# Redesigning a nanobody against a Paenibacillaceae glycosyltransferase

The target was a glycosyltransferase from Paenibacillaceae, or possibly one domain of it.

Target sequence: MVPYMGWVLLSYGLAAALVHFLHGIYLRRKSTIKTMHYILVTSNHESQMEWYLRALSWYARLRGLPLRVTVLDEASEDDTLAIMQKLQAQGDMELTIIGLAAVREEDVEAQAAKTAGDAPVCIDLRIPQEAGKIPYVHV

Starting nanobody, numbered sequentially along the chain: QVQLQESGGGLVQAGGSLRLSCAASGNISSDDPMGWYRQAPGKEREFVAGVADSLTDYADSVKGRFTISRDNAKNTVYLQMNSLKPEDTAVYYCAALPSSDYTPYWGQGTQVTVSS

Structure prediction before any mutation:
Amino acid sequence: MVPYMGWVLLSYGLAAALVHFLHGIYLRRKSTIKTMHYILVTSNHESQMEWYLRALSWYARLRGLPLRVTVLDEASEDDTLAIMQKLQAQGDMELTIIGLAAVREEDVEAQAAKTAGDAPVCIDLRIPQEAGKIPYVHV
Amino acid sequence: QVQLQESGGGLVQAGGSLRLSCAASGNISSDDPMGWYRQAPGKEREFVAGVADSLTDYADSVKGRFTISRDNAKNTVYLQMNSLKPEDTAVYYCAALPSSDYTPYWGQGTQVTVSS
């Protein structure tokens, strides 16, 4: 009789501890799934590309969010690729660079489908108006 | 064109304090991001602190010891560095990201040396 009541109380205590532990895991996972993910399409943007990438990095830092940037580079012939590679080597952001002869909508969609968590912000810099989606840009 | 003028570096003992200043002039808005990077000998330049839209952030290595502030009337950014350690020894660069020309600007650098 007394041992049975002891087992009931122990089981409730363990359940409460498990709920508390799982809640803690949930909160940590919730914060990590709020990654800022940008997919950029670029071609021959040597004059602005460092600014765009640094602006994204600062925006994410100031909001306390992890940042991932994927750049689809359409056959740049200027210093765009070299600039991105230099920033990638510095390690300030998770930067993935994919070079293609032509970038199509399905290429962007394929990269977006690889993303866990929040949907990415897709910015096609080949369209000048799209640069307004980069943080701190004034149009 | 933006020009950044740094000041306030020097030699200080471990545990001491320094205050860096960076005055910005030219085609820059008080809304444009500004901050500080540092580069120690033989290392890559690293982010230290930044401010934009009244928000601030710090590298993990300096949180709780360094404070960034901005005087928008003077377009000047300050970095208060407390509890300095020998590993804080570096050249500190002011940085700005004006959207007027999409060009990152860097100051000339100011040496900070922390002796043990």

All structures and binding effects were predicted from modelled interfaces rather than measured.

## 1. Y102->F and P104->A

When Y102->F and P104->A were introduced into the starting nanobody, predicted binding improved. In the binder's CDR3 loop, F102 kept the tyrosine's contacts with target Q48, W51, Y52 and V137, suggesting that the hydroxyl was dispensable. A104 still touched target E50 but gave up proline's contacts with W51 and R54.

Meanwhile, binder Y37 gained packing against target R54, and binder W106 gained a hydrogen bond to target E50. Removing the proline may have let these framework residues settle closer, although neither replacement was tested alone. Both were carried forward.

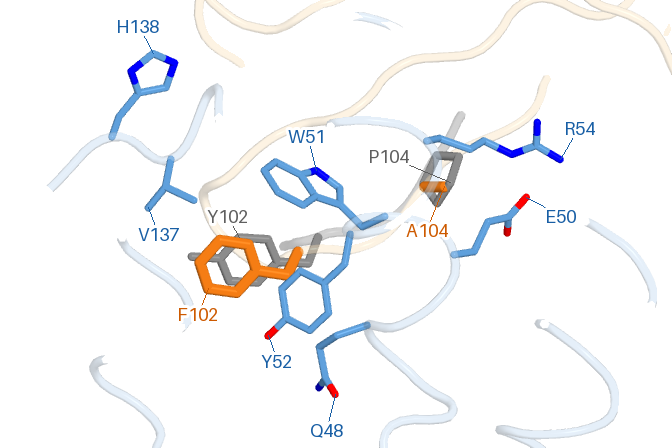
Y102->F and P104->A, with old side chains in gray, new ones in orange, and target residues including E50, W51 and Y52 in blue. These views use one predicted model apiece and draw its polar contacts as dashes; the text counts only contacts that most of the models share.

## 2. D31->M and P33->V

Within the binder, the D31->M and P33->V replacements sharply decreased predicted affinity. In CDR1, D31 had only grazed target H138, whereas P33 had rested against target W58 and Y136. The variant could not be placed reliably on the target. Proline's rigid ring often fits well against aromatic faces, so its loss was a plausible cause.

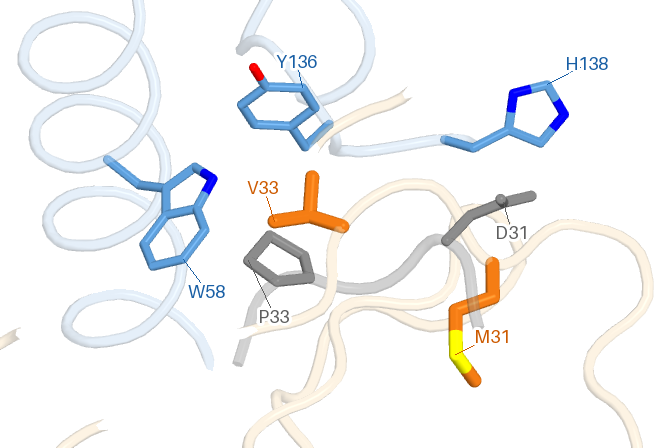
P33->V and D31->M beside target W58, Y136 and H138.

## 3. F102->Y and A104->D

Under F102->Y and A104->D, predicted affinity went down steeply, and no dependable binding arrangement emerged. Tyrosine had already fitted at binder position 102 in the starting design, which cast more suspicion on the aspartate. Because A104 had lain against target E50, a negative charge there may have been repelled.

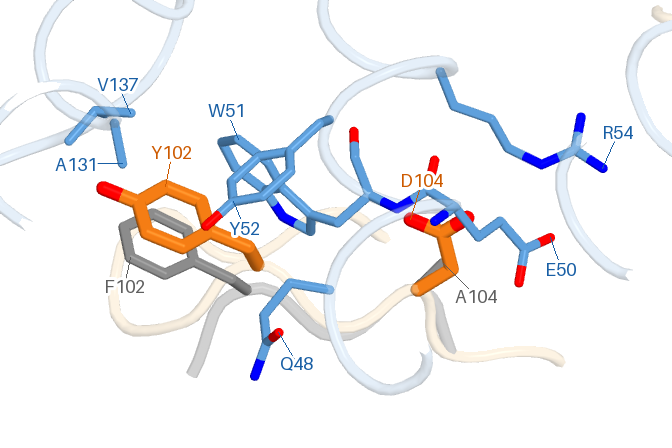
F102->Y and A104->D laid onto the earlier design's pose, near target E50, W51, Y52 and R54.

## 4. S99->T and F102->H

Against the target, the variant with S99->T and F102->H was predicted to perform far worse than the best design so far. Binder S99 had touched target W51 and V137 and hydrogen-bonded to the backbone of H138. The new contacts were too uncertain to read. Threonine's extra methyl could have crowded that bond, or the more polar histidine could have suited the largely hydrophobic patch around F102 poorly.

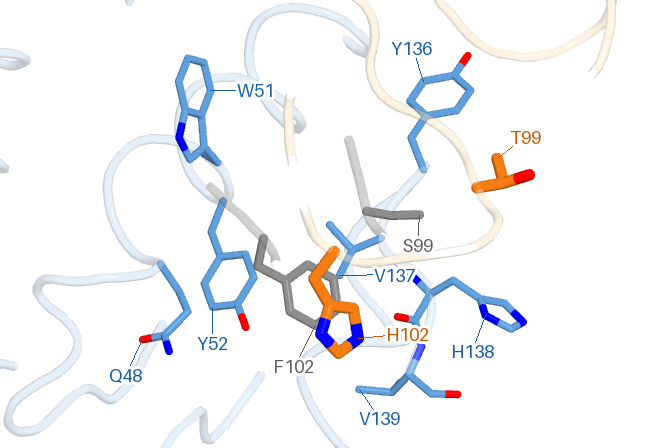
F102->H and S99->T with target W51, Y52, V137 and H138.

## 5. L97->M and F102->Y

When L97->M and F102->Y were introduced into the best design so far, predicted binding declined severely, leaving no convincing model of the complex. In CDR3, L97 had nestled against target W51, R54 and W58, with a backbone hydrogen bond to W51. The longer, more flexible methionine may have filled that space less well than branched leucine, though the restored hydroxyl at binder position 102 could also have contributed.

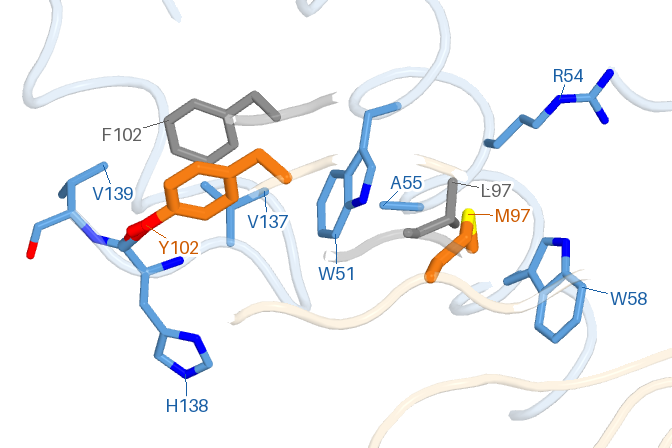
F102->Y and L97->M near target W51, R54, W58 and V137.

## 6. T56->A and D57->Y

Within the binder, T56->A and D57->Y did not appreciably alter predicted affinity. CDR2 position 56 barely reached target L62 with either side chain. Binder D57 had formed a salt bridge with target R61, while tyrosine packed against both R61 and L62. The added packing may have offset the lost charge pair. Neither replacement was kept.

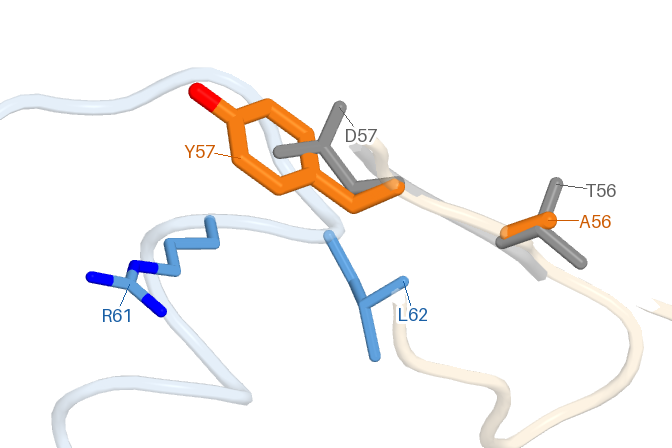
D57->Y and T56->A beside target R61 and L62.

## 7. Y58->T and F102->M

Under Y58->T and F102->M, predicted affinity went up. In the binder's CDR2, Y58 had only brushed target R61, and threonine made no persistent contact. M102 retained the contacts with target Q48, W51, Y52 and V137 and also reached A131, while binder S99 gained packing against target H138.

A flexible hydrophobic chain may have followed this surface better than a rigid ring, but a contribution from T58 could not be excluded. Both replacements joined A104 in the best design so far.

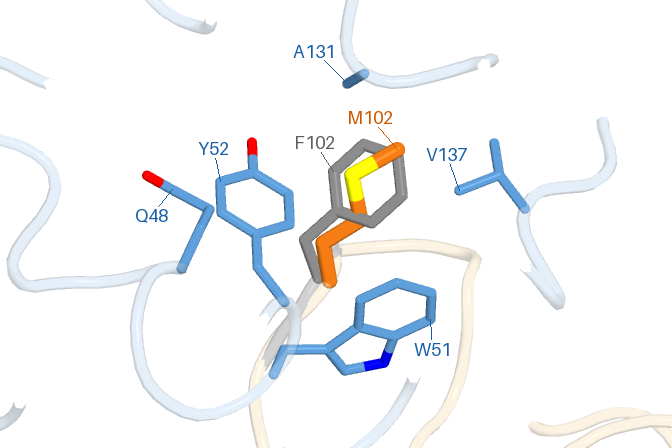
F102->M among target Q48, W51, Y52, A131 and V137.

## 8. L55->Y and A104->W

The variant with L55->Y and A104->W was predicted to perform much worse against the target than the best design so far. Binder L55, in CDR2, had made a hydrophobic contact with target L62, and binder A104 had sat against target E50. Both replacements added aromatic bulk where room may have been limited, but the variant's position was too uncertain to identify a clash.

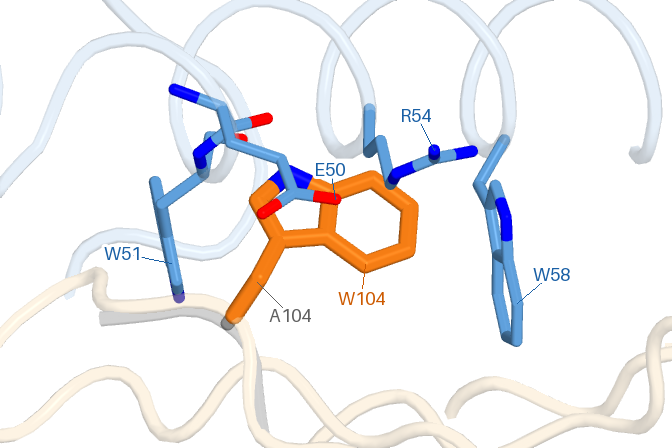
A104->W laid onto the earlier design's pose, with target E50, W51, R54 and W58.

## 9. D31->K and D57->E

When D31->K and D57->E were introduced, predicted binding held steady. Binder K31 packed against target H138, which aspartate had scarcely reached. The longer E57 added target L62 to the existing R61 contact, and binder L97 picked up target A55. These extra contacts brought no clear benefit, and the replacements were set aside.

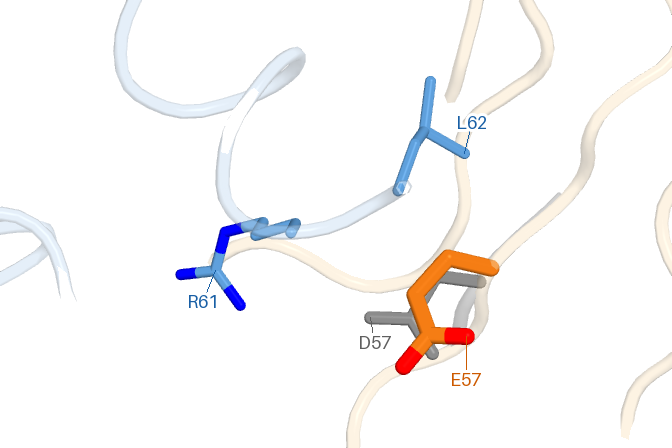
D57->E next to target R61 and L62.

## 10. D53->N and L97->M

Within the binder, D53->N and L97->M greatly decreased predicted affinity, and no reliable pose was found. D53, in CDR2, had made only glancing contact with target R63 and Y136, whereas L97 had engaged target W51, R54 and W58. Methionine at 97 had now accompanied a large loss with different partners, which suggested, without isolating it, that leucine's shape mattered.

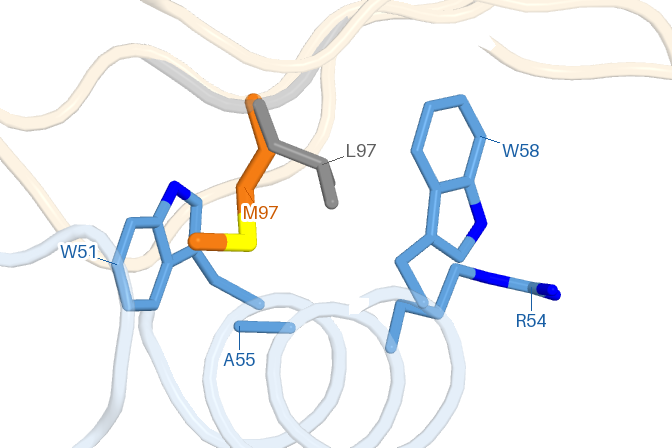
L97->M laid onto the earlier design's pose, beside target W51, R54, A55 and W58.

## 11. T56->S and D57->S

Under T56->S and D57->S, predicted affinity stayed about level, and the variant was not kept. Binder position 56 again only skimmed target L62. S57 preserved the packing against target R61, added L62 and hydrogen-bonded to the backbone of R61. With aspartate, tyrosine, glutamate and serine all giving similar outcomes, position 57 appeared to need no particular size or charge.

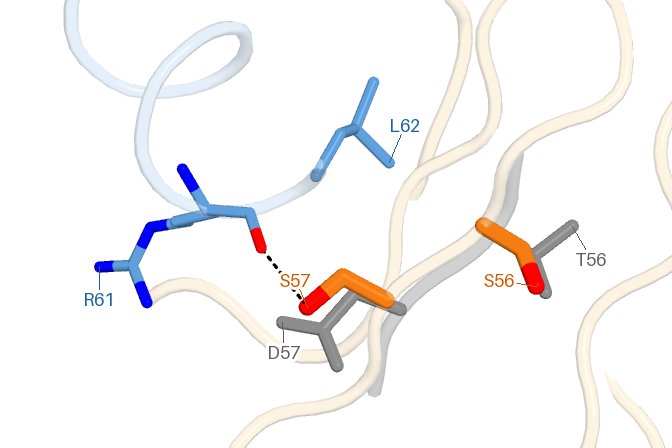
D57->S and T56->S with target R61 and L62.

## 12. D31->V and D101->E

Against the target, the variant with D31->V and D101->E was predicted to perform worse than the best design so far. Binder D31 and D101 had lightly touched target H138 and Q48, respectively. Neither new side chain held a steady contact, and the nanobody adopted a different pose. Such faint original contacts did not readily explain the decline.

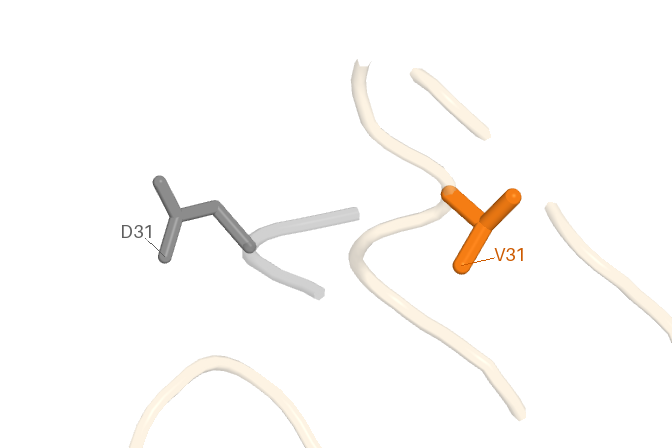
D31->V with the old binder laid onto the new pose and no target residue close enough to be drawn.

## 13. A52->I and P98->N

When A52->I and P98->N were introduced, predicted binding declined sharply. In CDR2, isoleucine reached target W58 and L62 as well as Y136, which alanine had already touched. In CDR3, N98 kept the backbone hydrogen bond to target W51.

Elsewhere, however, binder L55 lost target L62, binder L97 lost its backbone hydrogen bond to target W51, and binder M102 lost target A131. The larger isoleucine may have acted as a wedge, or removing proline may have loosened CDR3. Local gains thus came with losses across the interface.

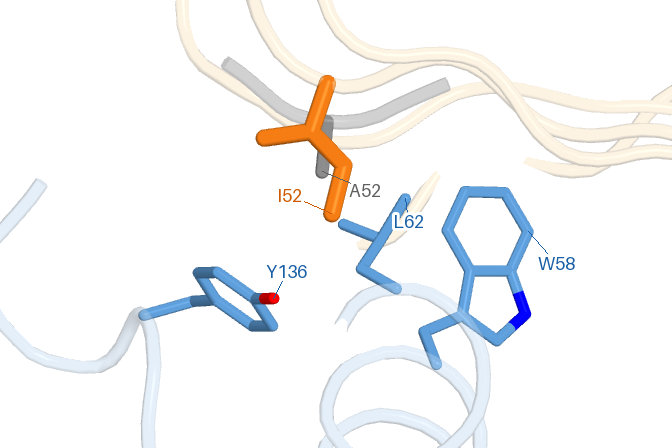
A52->I against target W58, L62 and Y136.

## 14. G35->S and P98->V

Within the binder, G35->S and P98->V caused a large decrease in predicted affinity, with no trustworthy interface to inspect. G35 had been just within reach of target W58, where even a small side chain might have caused crowding. P98 had made a backbone hydrogen bond to target W51. Both variants lacking this proline fared badly, consistent with a role in shaping CDR3, though each carried another replacement.

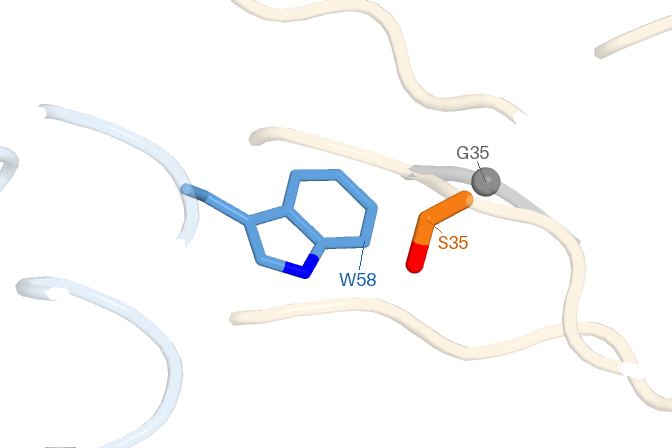
G35->S laid onto the earlier design's pose, near target W58.

## 15. S29->N and P33->R

Under S29->N and P33->R, predicted affinity fell steeply, and the binding geometry was unresolved. Binder S29 had hardly touched target H138, so position 33 seemed the likelier cause. There, a long, charged arginine replaced the compact ring that had fitted against target W58 and Y136.

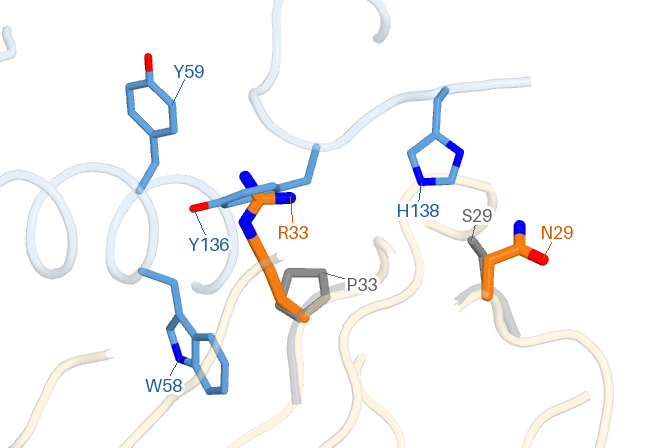
P33->R and S29->N laid onto the earlier design's pose, with target W58, Y59, Y136 and H138.

## 16. P33->W and T103->D

The variant with P33->W and T103->D was predicted to perform far worse than the best design so far, and it had no well-defined placement on the target. Tryptophan may have been too large for proline's place against target W58 and Y136. Binder T103 had only marginal contact with target S47 and W51, but adding a charge there could also have hurt.

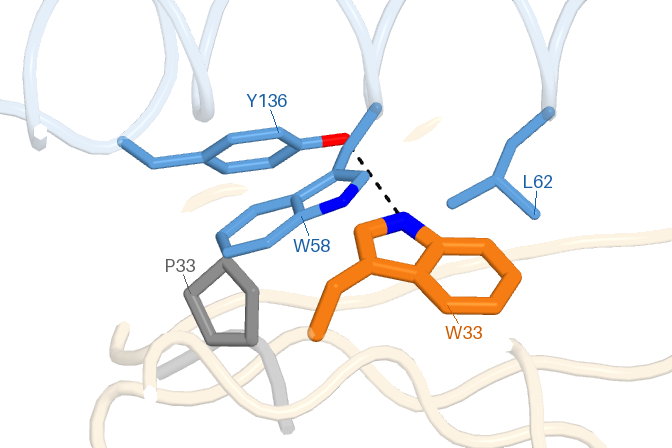
P33->W beside target W58, L62 and Y136.

## The final design

The best design overall was variant 7, carrying Y58->T, Y102->M and P104->A relative to the start. It was predicted to bind far better than the starting nanobody, and its interface was modelled with confidence.

Final sequence: QVQLQESGGGLVQAGGSLRLSCAASGNISSDDPMGWYRQAPGKEREFVAGVADSLTDTADSVKGRFTISRDNAKNTVYLQMNSLKPEDTAVYYCAALPSSDMTAYWGQGTQVTVSS

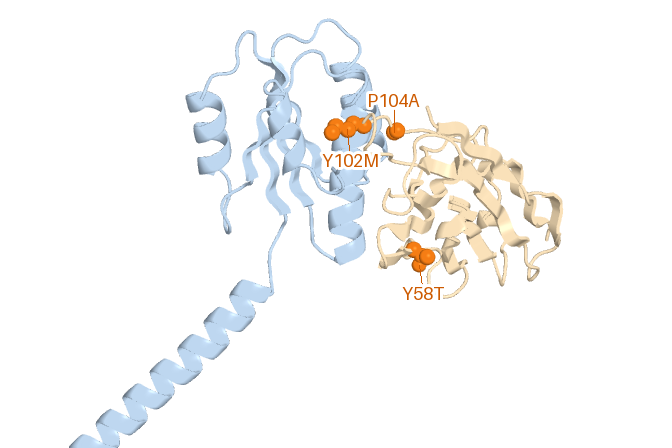
The whole final complex, with the target in pale blue, the binder in pale orange and the side chains that differ from the start as orange spheres.

## What this target wants from a binder

The predictions favored close, largely hydrophobic packing along the target helix bearing W51, R54 and W58. Binder L97 lay against these residues, and both it and P98 made backbone hydrogen bonds to W51. The binder's framework aromatics Y37, F47 and W106 covered the same helix, although they were never varied. Compact P33 and A52 met target Y136, and small, polar S99 bonded to the backbone of target H138.

The favored combination placed flexible, hydrophobic methionine at binder position 102 and small, uncharged alanine at 104, alongside a T58 that made no steady contact. Binder positions 56 and 57 tolerated change without clear gain.

The predictions disfavored variants that replaced binder P33, L97 or P98, enlarged G35 or A52, introduced a polar ring at 102, or put bulk or negative charge at 104, opposite target E50. Because every variant paired its replacements, these preferences for individual positions remained inferences.